The target was the taurine transporter ATP-binding subunit of the ABC superfamily.

Target sequence: MSDEPLIEYREVGRRFSSRAGVVTACEQVNLTVRAGEFLAVVGPSGCGKSTLLNMAAGLLAPTSGQVFYRGAPVPIPNTDVGYLTQRDTLLPWRTVEDNVAMALELRGQSRAQRHKVAHAWLARIGLAGFEKSYPAQLSGGMRRRACLARTLAYEPETILMDEPFGALDAQLRLVMHDELLKLWTGTRKTMVFVTHDLAEALTLADRVAVFSARPGRIKAIETVDLPRPRDVFRIRFDPQFGALHDRLWSYLEASVRGDVMVN

Starting nanobody, numbered sequentially along the chain: QVQLVESGGGLVQAGGSLRLSCAASGYTDSIFVMGWYRQAPGKERELVAGIIPSSGDTYYADSVKGRFTISRDNAKNTVYLQMNSLKPEDTAVYYCAAQLFPLFDVLYWGQGTQVTVSS

The two are predicted to dock like this:
């Protein structure tokens, strides 16, 4: 059995040039993600977290180092991944059903097959009865669920998420966390989840990678050994949750004040 | 990478017209949908018009229906926004955006072009 990671960042760095000068987003990043793993990435704004997701998707090349997917250089683009962000990209002139079904055209499925699969996923994610609705007729949480259904219906090997719930209020975010975990448990997909919210990271992930301030470097990787299934609404009252949260916070403070952590 | 370059903005009197252009380069065979967004001072960025290049399907926000037309040059990777009967409320920075795949909830953005409509 191979112990090869699904995603490997090997000595990765990225610099951006602009009229204002050169900005180093990240440097010397070494990080692996195993198949079926839920990895969260936390750290200060601008520390290169989104840059790492873009590299795994084949949308951005590293300036130094290499990124591997399944042991080979990342394809351009990497069609084995789905990529969700805060902003939904549902087409406002298409129904929710048509939005979800559209991704299945990439698999070559007939219109009838695509709509059958889309109907099933919409029912599973709690949008039964909204198949003919347009995105403007949905709440923000409903649109988030529709985007997730579109991604899951395609069945990508890996799902990348860049602060996908950041615009939602706290109560709705908990609902979305619960829905994501229920769907993830049934699919065993590989997840890489970027967030500023330490509680969100601890609720969802198997491991949390902590990035320093820019230029971003890995300061720590913590295992989240809270049992699954996780009760999203009650997990924050677990004393282990509190202890993990305090430990993650300490790494973030230390990363601001210098090199307290070892990569 | 996809690069988007907007042009055609400027100052125009109410009732006038402008035509915005957005030229795309890099990975252009993968572009699934393109659109125009606008952002007025103090307001959130909003989708104004969209087009699926392969089918020609289009979308318009209610505030611009009948006045704005989005189109694509078949020979180029360029999308246009024809803005007629302009109003002071149309004053904003206009941004071109592109999405590569329906699976990628990532939009590429141009730098924006200013449109100012004087009363």
């Amino acid at each position: 059995m191979s112990d090869e990671p699904l995603i490997e960042y090997r000595e990765v760095g990225r610099r951006f040039s602009s009229r204002a000068g050169v900005v180093t987003a990240c440097e010397q990043v070494n990080l692996t993600v195993r198949a079926g793993e839920f990895l969260a990435v936390v750290g200060p704004s601008g520390c290169g977290k989104s840059t790492l997701l873009n590299m795994a998707a084949g949308l951005l090349a590293p300036t130094s180092g290499q990124v591997f997917y399944r042991g080979a250089p990342v394809p351009i683009p990497n069609t084995d991944v789905g990529y969700l962000t805060q902003r939904d990209t549902l087409l406002p002139w298409r129904t929710v059903e048509d939005n979800v079904a559209m991704a299945l055209e990439l698999r070559g499925q007939s219109r009838a097959q695509r709509h059958k699969v889309a109907h099933a996923w919409l029912a599973r994610i709690g949008l039964a009865g909204f198949e003919k609705s347009y995105p403007a007729q949905l709440s923000g949480g409903m649109r988030r669920r529709a985007c997730l259904a579109r991604t899951l219906a395609y069945e990508p090997e890996t799902i990348l998420m860049d602060e996908p719930f950041g615009a939602l209020d706290a109560q709705l975010r908990l609902v979305m966390h619960d829905e994501l975990l229920k769907l993830w448990t049934g699919t065993r997909k590989t997840m890489v989840f970027v967030t500023h919210d330490l509680a969100e990271a601890l609720t969802l992930a198997d491991r949390v990678a902590v990035f320093s301030a820019r230029p971003g470097r890995i300061k720590a990787i913590e295992t989240v050994d809270l049992p699954r299934p996780r009760d999203v609404f009650r997990i924050r009252f677990d004393p282990q949750f509190g202890a993990l949260h305090d430990r993650l916070w300490s790494y973030l403070e230390a990363s601001v004040r210098g090199d307290v952590m070892v990569n | 990478q996809v690069q988007l370059v907007e042009s055609g903005g400027g100052l125009v009197q109410a009732g006038g017209s402008l035509r915005l252009s957005c030229a795309a380069s890099g990975y252009t065979d993968s572009i699934f949908v393109m659109g125009w967004y606008r952002q007025a001072p103090g307001k959130e960025r909003e989708l104004v018009a969209g087009i699926i290049p392969s089918s020609g399907d289009t979308y318009y926000a209610d505030s611009v229906k009948g006045r704005f037309t989005i189109s694509r040059d078949n020979a180029k990777n360029t999308v246009y926004l024809q803005m007629n009967s302009l109003k002071p409320e149309d004053t904003a920075v206009y941004y071109c955006a592109a999405q590569l795949f329906p699976l990628f909830d990532v939009l590429y953005w141009g730098q924006g072009t200013q449109v100012t409509v004087s009363s």

None of these binders was made or tested; all structures and binding effects are computed predictions.

## Step 1: I52Q and Y59I

Put simply, I52Q with Y59I made the binder stick less tightly in the prediction. In the binder's CDR2, Ile52 and Tyr59 had rested against target Trp93, with Tyr59 also covering target Pro92. The variant could not be placed reliably, so a loss of nonpolar packing was only a plausible explanation. The starting design remained the template, the best design so far.

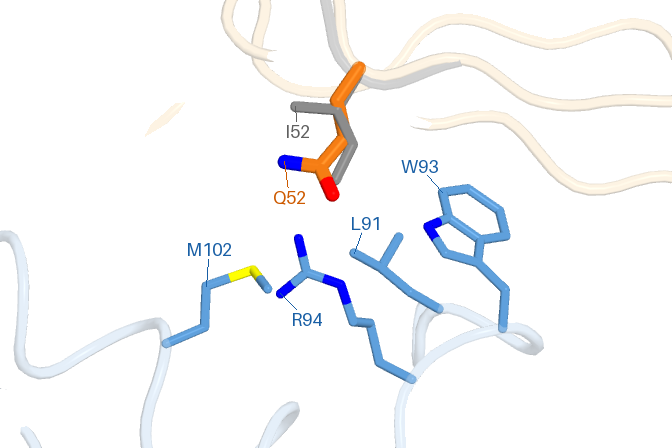
I52Q laid onto the earlier pose near target Leu91, Trp93, Arg94 and Met102, with the old side chain gray, the new one orange and target residues blue. In every panel, a dashed line is a polar contact in that particular model; the discussion ignores those that don't recur across predictions.

## Step 2: P102R and Y108F

P102R with Y108F versus the template: stronger predicted binding. In CDR3, Pro102 had touched target Ala103 and Leu106, whereas Arg102 hydrogen-bonded to target Tyr154 and the Thr79 backbone. Binder Tyr108 had only grazed target Leu59, while the less polar Phe108 settled against both Leu59 and Pro77.

The pose also shifted: binder Gln1 gained a backbone hydrogen bond with target Ile76, and binder Leu103 lost one with target Tyr83. Neither change could be credited alone, and both entered the template.

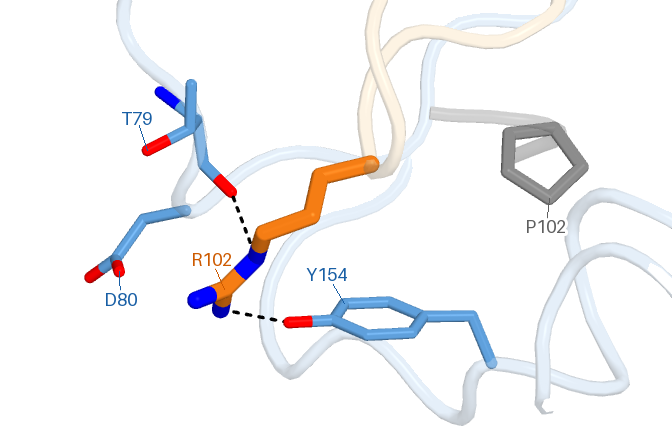
P102R near target Thr79, Asp80 and Tyr154, with the old binder laid onto the new pose.

## Step 3: F32T and R102D

By the model's reckoning, the F32T and R102D variant was a weaker binder than the template. In CDR1, Phe32 had lain against target Met102 and Glu105; the smaller Thr32 met Leu106 instead. Binder Asp102 stayed beside target Thr79 and Tyr154 but lost the bond to the Thr79 backbone, whose carbonyl needs a donor that aspartate lacks. Both changes were dropped.

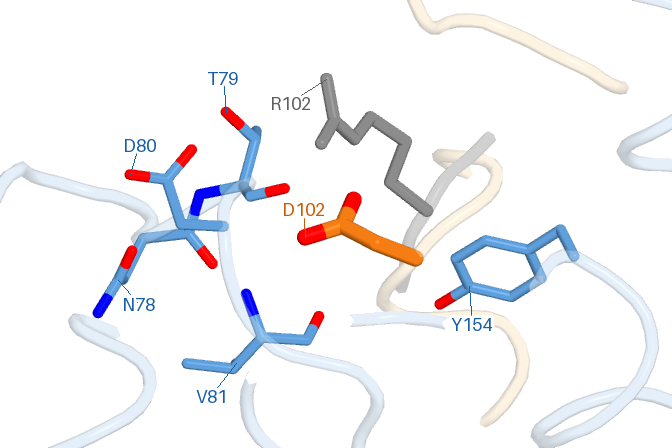
R102D beside target Thr79, Asp80 and Tyr154.

## Step 4: R102L and V106R

When R102L and V106R were applied, predicted binding went down. Binder Leu102 touched target Val81 and Tyr154 and made a backbone hydrogen bond with Tyr83, but gave up arginine's hydrogen bonds. Binder Arg106 kept valine's contact with target Leu59 and traded Tyr83 for a hydrogen bond to Asn54. The new bonds apparently did not repay the losses, and the template stood.

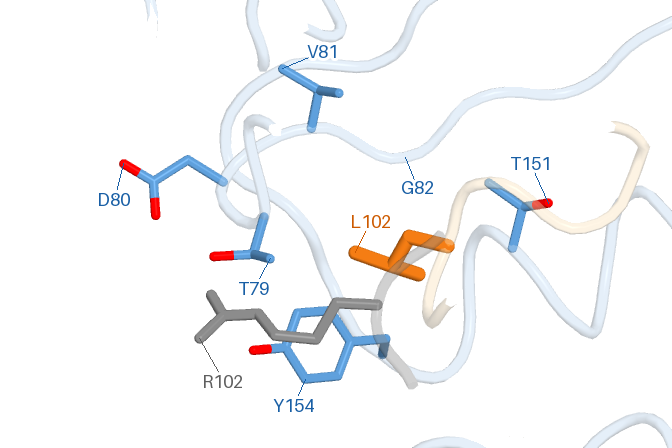
R102L among target Thr79, Asp80, Val81 and Tyr154.

## Step 5: F104P

F104P: a better binder, as computed. Binder Phe104 had contacted target Met102, Ala103 and Arg150. Pro104 let go of Ala103 but added a backbone hydrogen bond to target Thr89. Elsewhere, binder Phe32 gained target Leu91 and Arg94, and binder Ile52 also reached Arg94. Proline restricts the backbone and may have held CDR3 in a shape that seated the other loops better. This single change was carried forward.

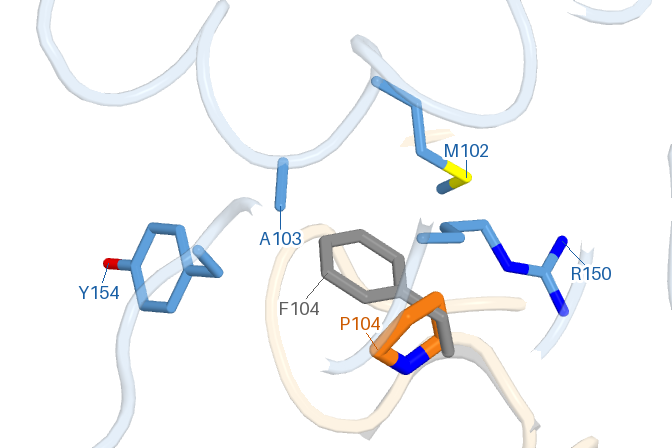
F104P beside target Met102, Ala103, Arg150 and Tyr154.

## Step 6: F32L and P104A

In short, F32L with P104A loosened the binder's predicted grip. Binder Leu32 touched target Met102 and Leu106 but lacked the phenyl ring's contacts with Leu91, Arg94 and Glu105. Binder Ala104 retained only target Arg150, losing Met102 and the bond to Thr89. Less aromatic surface or a more flexible loop could have been responsible. Neither change was kept.

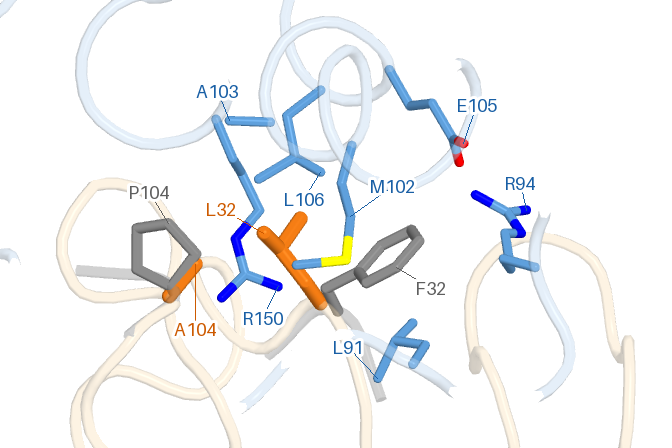
F32L and P104A with target Leu91, Arg94, Met102, Glu105 and Arg150.

## Step 7: I52L and V106L

I52L with V106L against the template: far weaker in the prediction. Binder Leu52 kept target Arg94 and added Trp93, while binder Leu106 kept target Tyr83 but lost Leu59. The backbone bond between binder Gln1 and target Ile76 also disappeared. Both changes preserved hydrophobicity, so side-chain shape may have mattered, though the contacts only partly explained so large a drop. The template stayed.

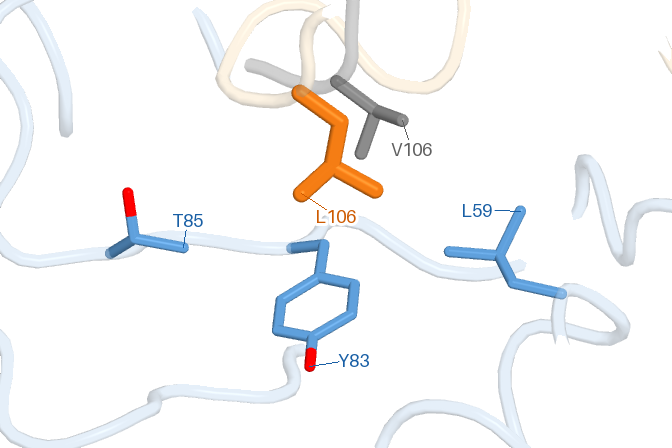
V106L near target Leu59, Tyr83 and Thr85.

## Step 8: L103K

The model judged the L103K variant a much weaker binder than the template. Binder Leu103 had nestled among target Pro77, Thr79 and Val81; Lys103 lay against Leu59 and Tyr83 instead. Burying a charge is costly, so lysine probably could not replace leucine on this largely nonpolar patch. Leucine was retained.

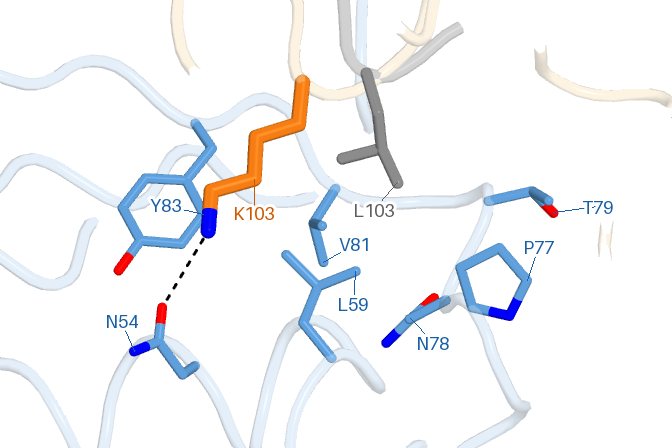
L103K among target Leu59, Pro77, Thr79, Val81 and Tyr83.

## Step 9: Y59R

With Y59R applied, computed binding fell sharply. Binder Tyr59 had covered target Pro92 and Trp93. Arg59 lost Pro92, although it hydrogen-bonded to target Tyr134 and the Trp93 backbone. Binder Asp57 also ended up near target Glu105, a like charge. Aromatic packing seemed worth more here than added hydrogen bonds, and repulsion may have contributed. The template kept tyrosine.

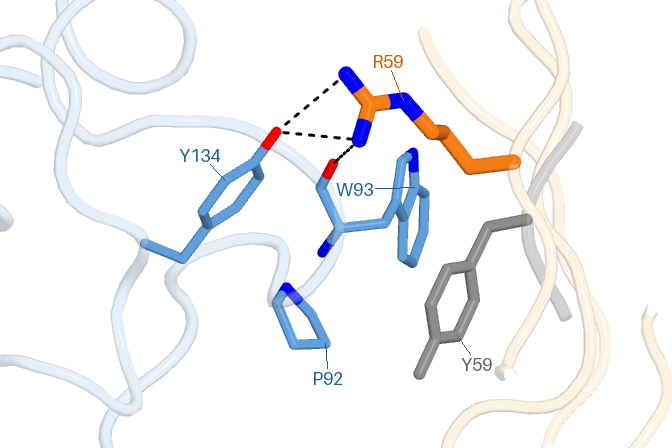
Y59R beside target Pro92, Trp93 and Tyr134.

## Step 10: R102P and P104F

R102P with P104F: a worse binder in the model. Both restored starting residues. Binder Pro102 still touched target Thr79 and Tyr154 but could supply neither arginine's hydrogen bond to the Thr79 backbone nor the salt bridge it made with Asp80 in this template. Binder Phe104 kept the backbone bond to target Thr89, so that bond did not require proline. The reversions were discarded.

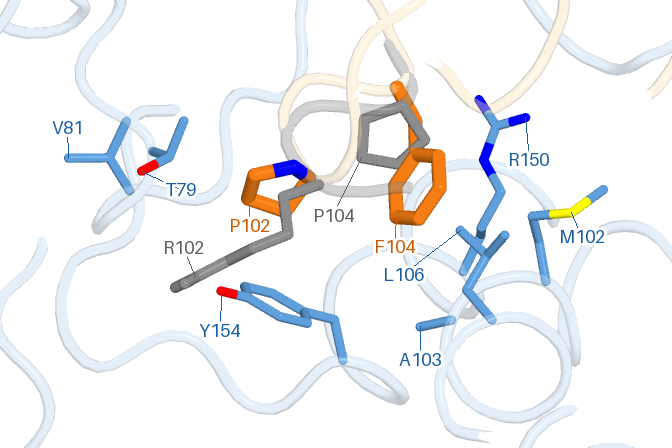
P104F and R102P with target Thr79, Met102, Arg150 and Tyr154.

## Step 11: Y27F and P104Y

Simply stated, Y27F with P104Y was predicted to make the binder hold far less tightly. Lacking the hydroxyl, binder Phe27 stayed on target Ile76 and Pro77 but lost Thr79 and the hydrogen bond to the Pro77 backbone. Binder Tyr104 exchanged target Met102 for Ala103 while keeping Thr89 and Arg150. The missing hydroxyl and the bulky replacement for proline were both suspects, and neither change was adopted.

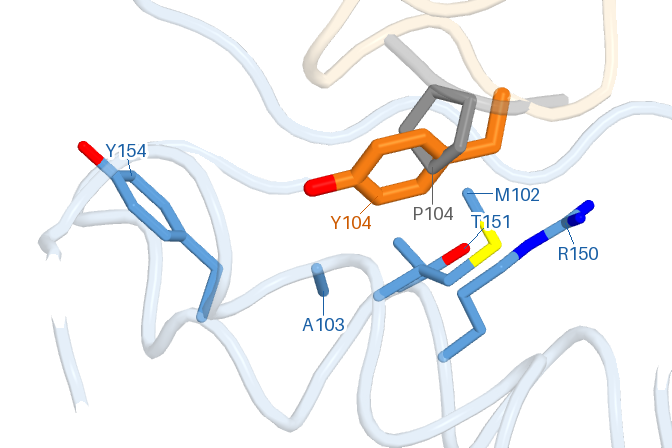
P104Y near target Met102, Ala103, Arg150 and Tyr154.

## Step 12: F32L and F101H

F32L with F101H compared with the template: weaker, as modelled. Binder His101 kept phenylalanine's contact with target Leu106 and added Ala103 and Glu105. Binder Leu32, however, held only target Met102, again losing Leu91, Arg94 and Glu105. This suggested that position 32 benefited from a ring, though F32L was not isolated. The template was unchanged.

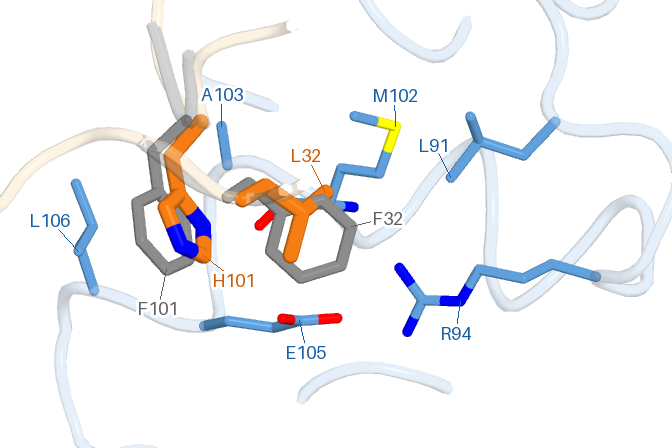
F101H and F32L with target Leu91, Arg94, Met102, Glu105 and Leu106.

## Step 13: G50M and F108V

By the model's estimate, the G50M and F108V variant bound far more weakly than the template. Binder Met50 leaned on target Trp93, which glycine had scarcely reached. Binder Val108 made no stable contact, probably being too short to span target Leu59 and Pro77 as phenylalanine had. The added bulk at position 50 might also have hurt. Both changes were set aside.

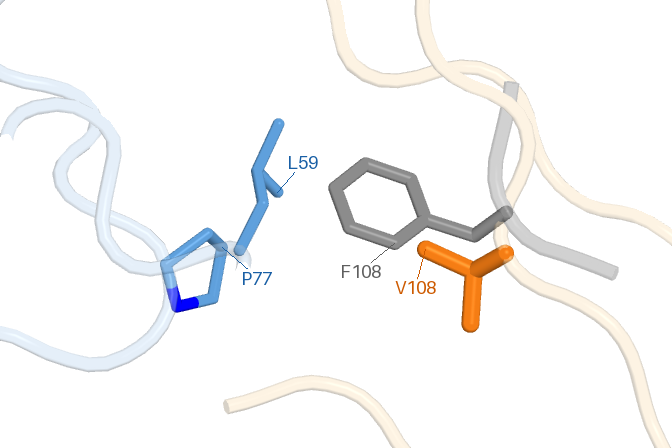
F108V beside target Leu59 and Pro77.

## Step 14: Q99N and D105G

Once Q99N and D105G were introduced, expected binding dropped steeply. Binder Asp105 had formed a salt bridge with target Arg150 and hydrogen bonds with Thr85 and Thr89, all lost with glycine. Binder Asn99, one carbon shorter than glutamine, lost its bond to the target Thr89 backbone and only brushed Met102. Dismantling this polar network probably explained the drop, and the template kept both residues.

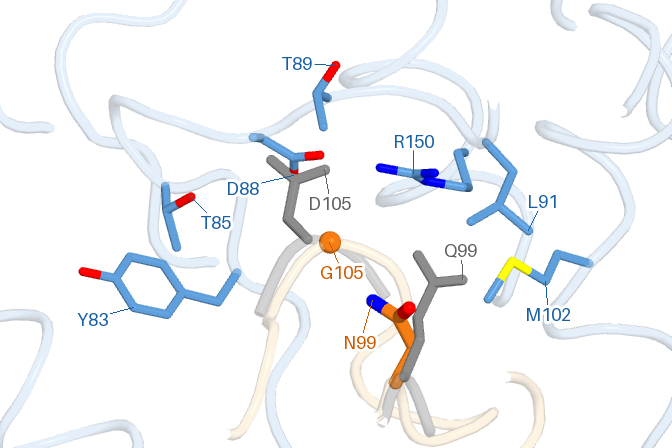
D105G and Q99N with target Thr85, Thr89, Met102 and Arg150.

## Step 15: F32Y and F101S

F32Y with F101S: a better predicted binder. Binder Tyr32 preserved the ring's packing against target Leu91, Met102 and Glu105 and added hydrogen bonds to Arg94 and Glu105, as suits a hydroxyl that can both accept and donate. Binder Ser101 kept target Leu106 and added Ala103. Binder Asp57 gained a salt bridge with target Arg94, while binder Asp105 lost its bond to target Thr89. The two contributions could not be separated, and both changes joined the template.

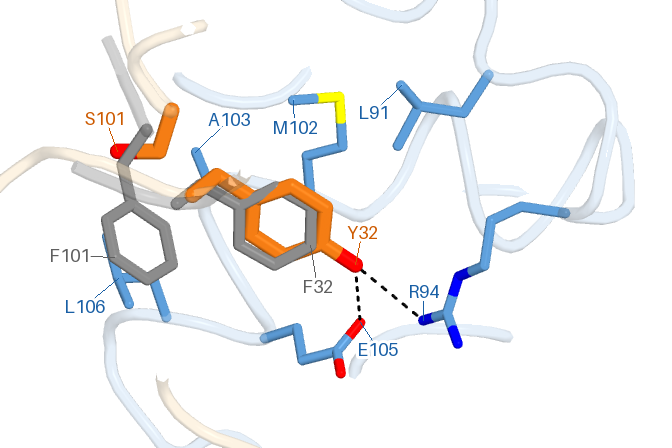
F32Y and F101S with target Arg94, Met102, Ala103, Glu105 and Leu106.

## Step 16: S30K and R102W

Put plainly, S30K with R102W made the modelled binder stick much less tightly. Binder residue 30 hardly reached target Leu106 in either form. Binder Trp102 spread onto target Pro77 and Asn78, bonding to the backbone of Asn78 instead of Thr79. Meanwhile, binder Leu103 lost target Thr79, Val81 and its backbone bond to Tyr154, suggesting that the large indole crowded its neighbor. Neither change was kept.

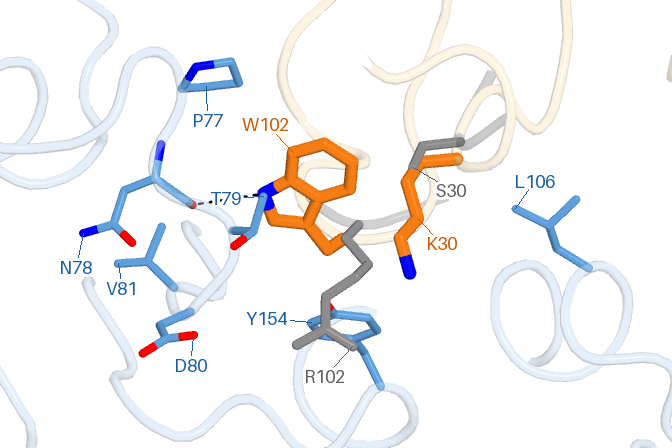
R102W and S30K with target Pro77, Asn78, Thr79, Leu106 and Tyr154.

## What the predictions favored

The best design came from step 15 and carried F32Y, F101S, P102R, F104P and Y108F. It was predicted to bind far better than the starting nanobody, with a confidently modelled interface.

Final sequence: QVQLVESGGGLVQAGGSLRLSCAASGYTDSIYVMGWYRQAPGKERELVAGIIPSSGDTYYADSVKGRFTISRDNAKNTVYLQMNSLKPEDTAVYYCAAQLSRLPDVLFWGQGTQVTVSS

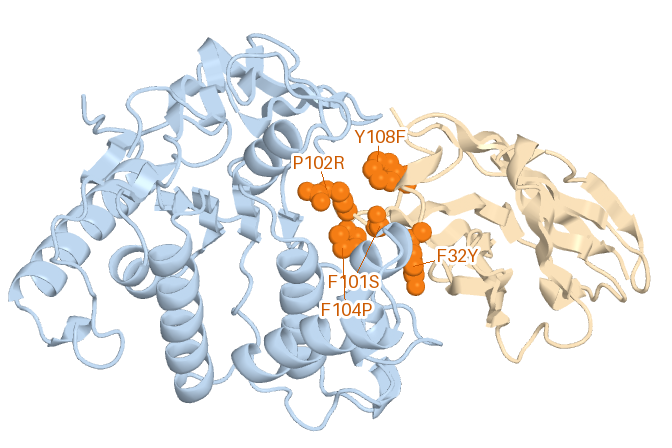
The whole final complex, with the target pale blue, the binder pale orange and side chains that differ from the start as orange spheres.

The predictions favored a CDR3 that combined nonpolar packing with polar anchors. Binder Leu103, Val106 and Phe108 covered the target surface around Leu59, Pro77 and Val81. Binder Arg102 donated a hydrogen bond to the target Thr79 backbone, Gln99 bonded to target Thr89, and the acidic Asp105 paired with target Arg150. Proline was preferred at binder position 104, and a small serine was accommodated at 101.

Outside CDR3, the predictions favored tyrosines: binder Tyr27 at target Pro77, Tyr32 at target Arg94 and Glu105, and Tyr59 against target Trp93. Binder Ile52 and Asp57 supplied packing and an opposite charge for target Arg94. Single changes directly supported binder Tyr59, Leu103 and Pro104; the other preferences rested on paired changes or contacts alone.

The clearest things to avoid were lysine at binder position 103 and arginine at 59. Paired changes also argued against removing the rings at 32 and 108, replacing Arg102, or shortening Gln99 and Asp105. New contacts often failed to improve predicted binding when they came at the expense of existing ones.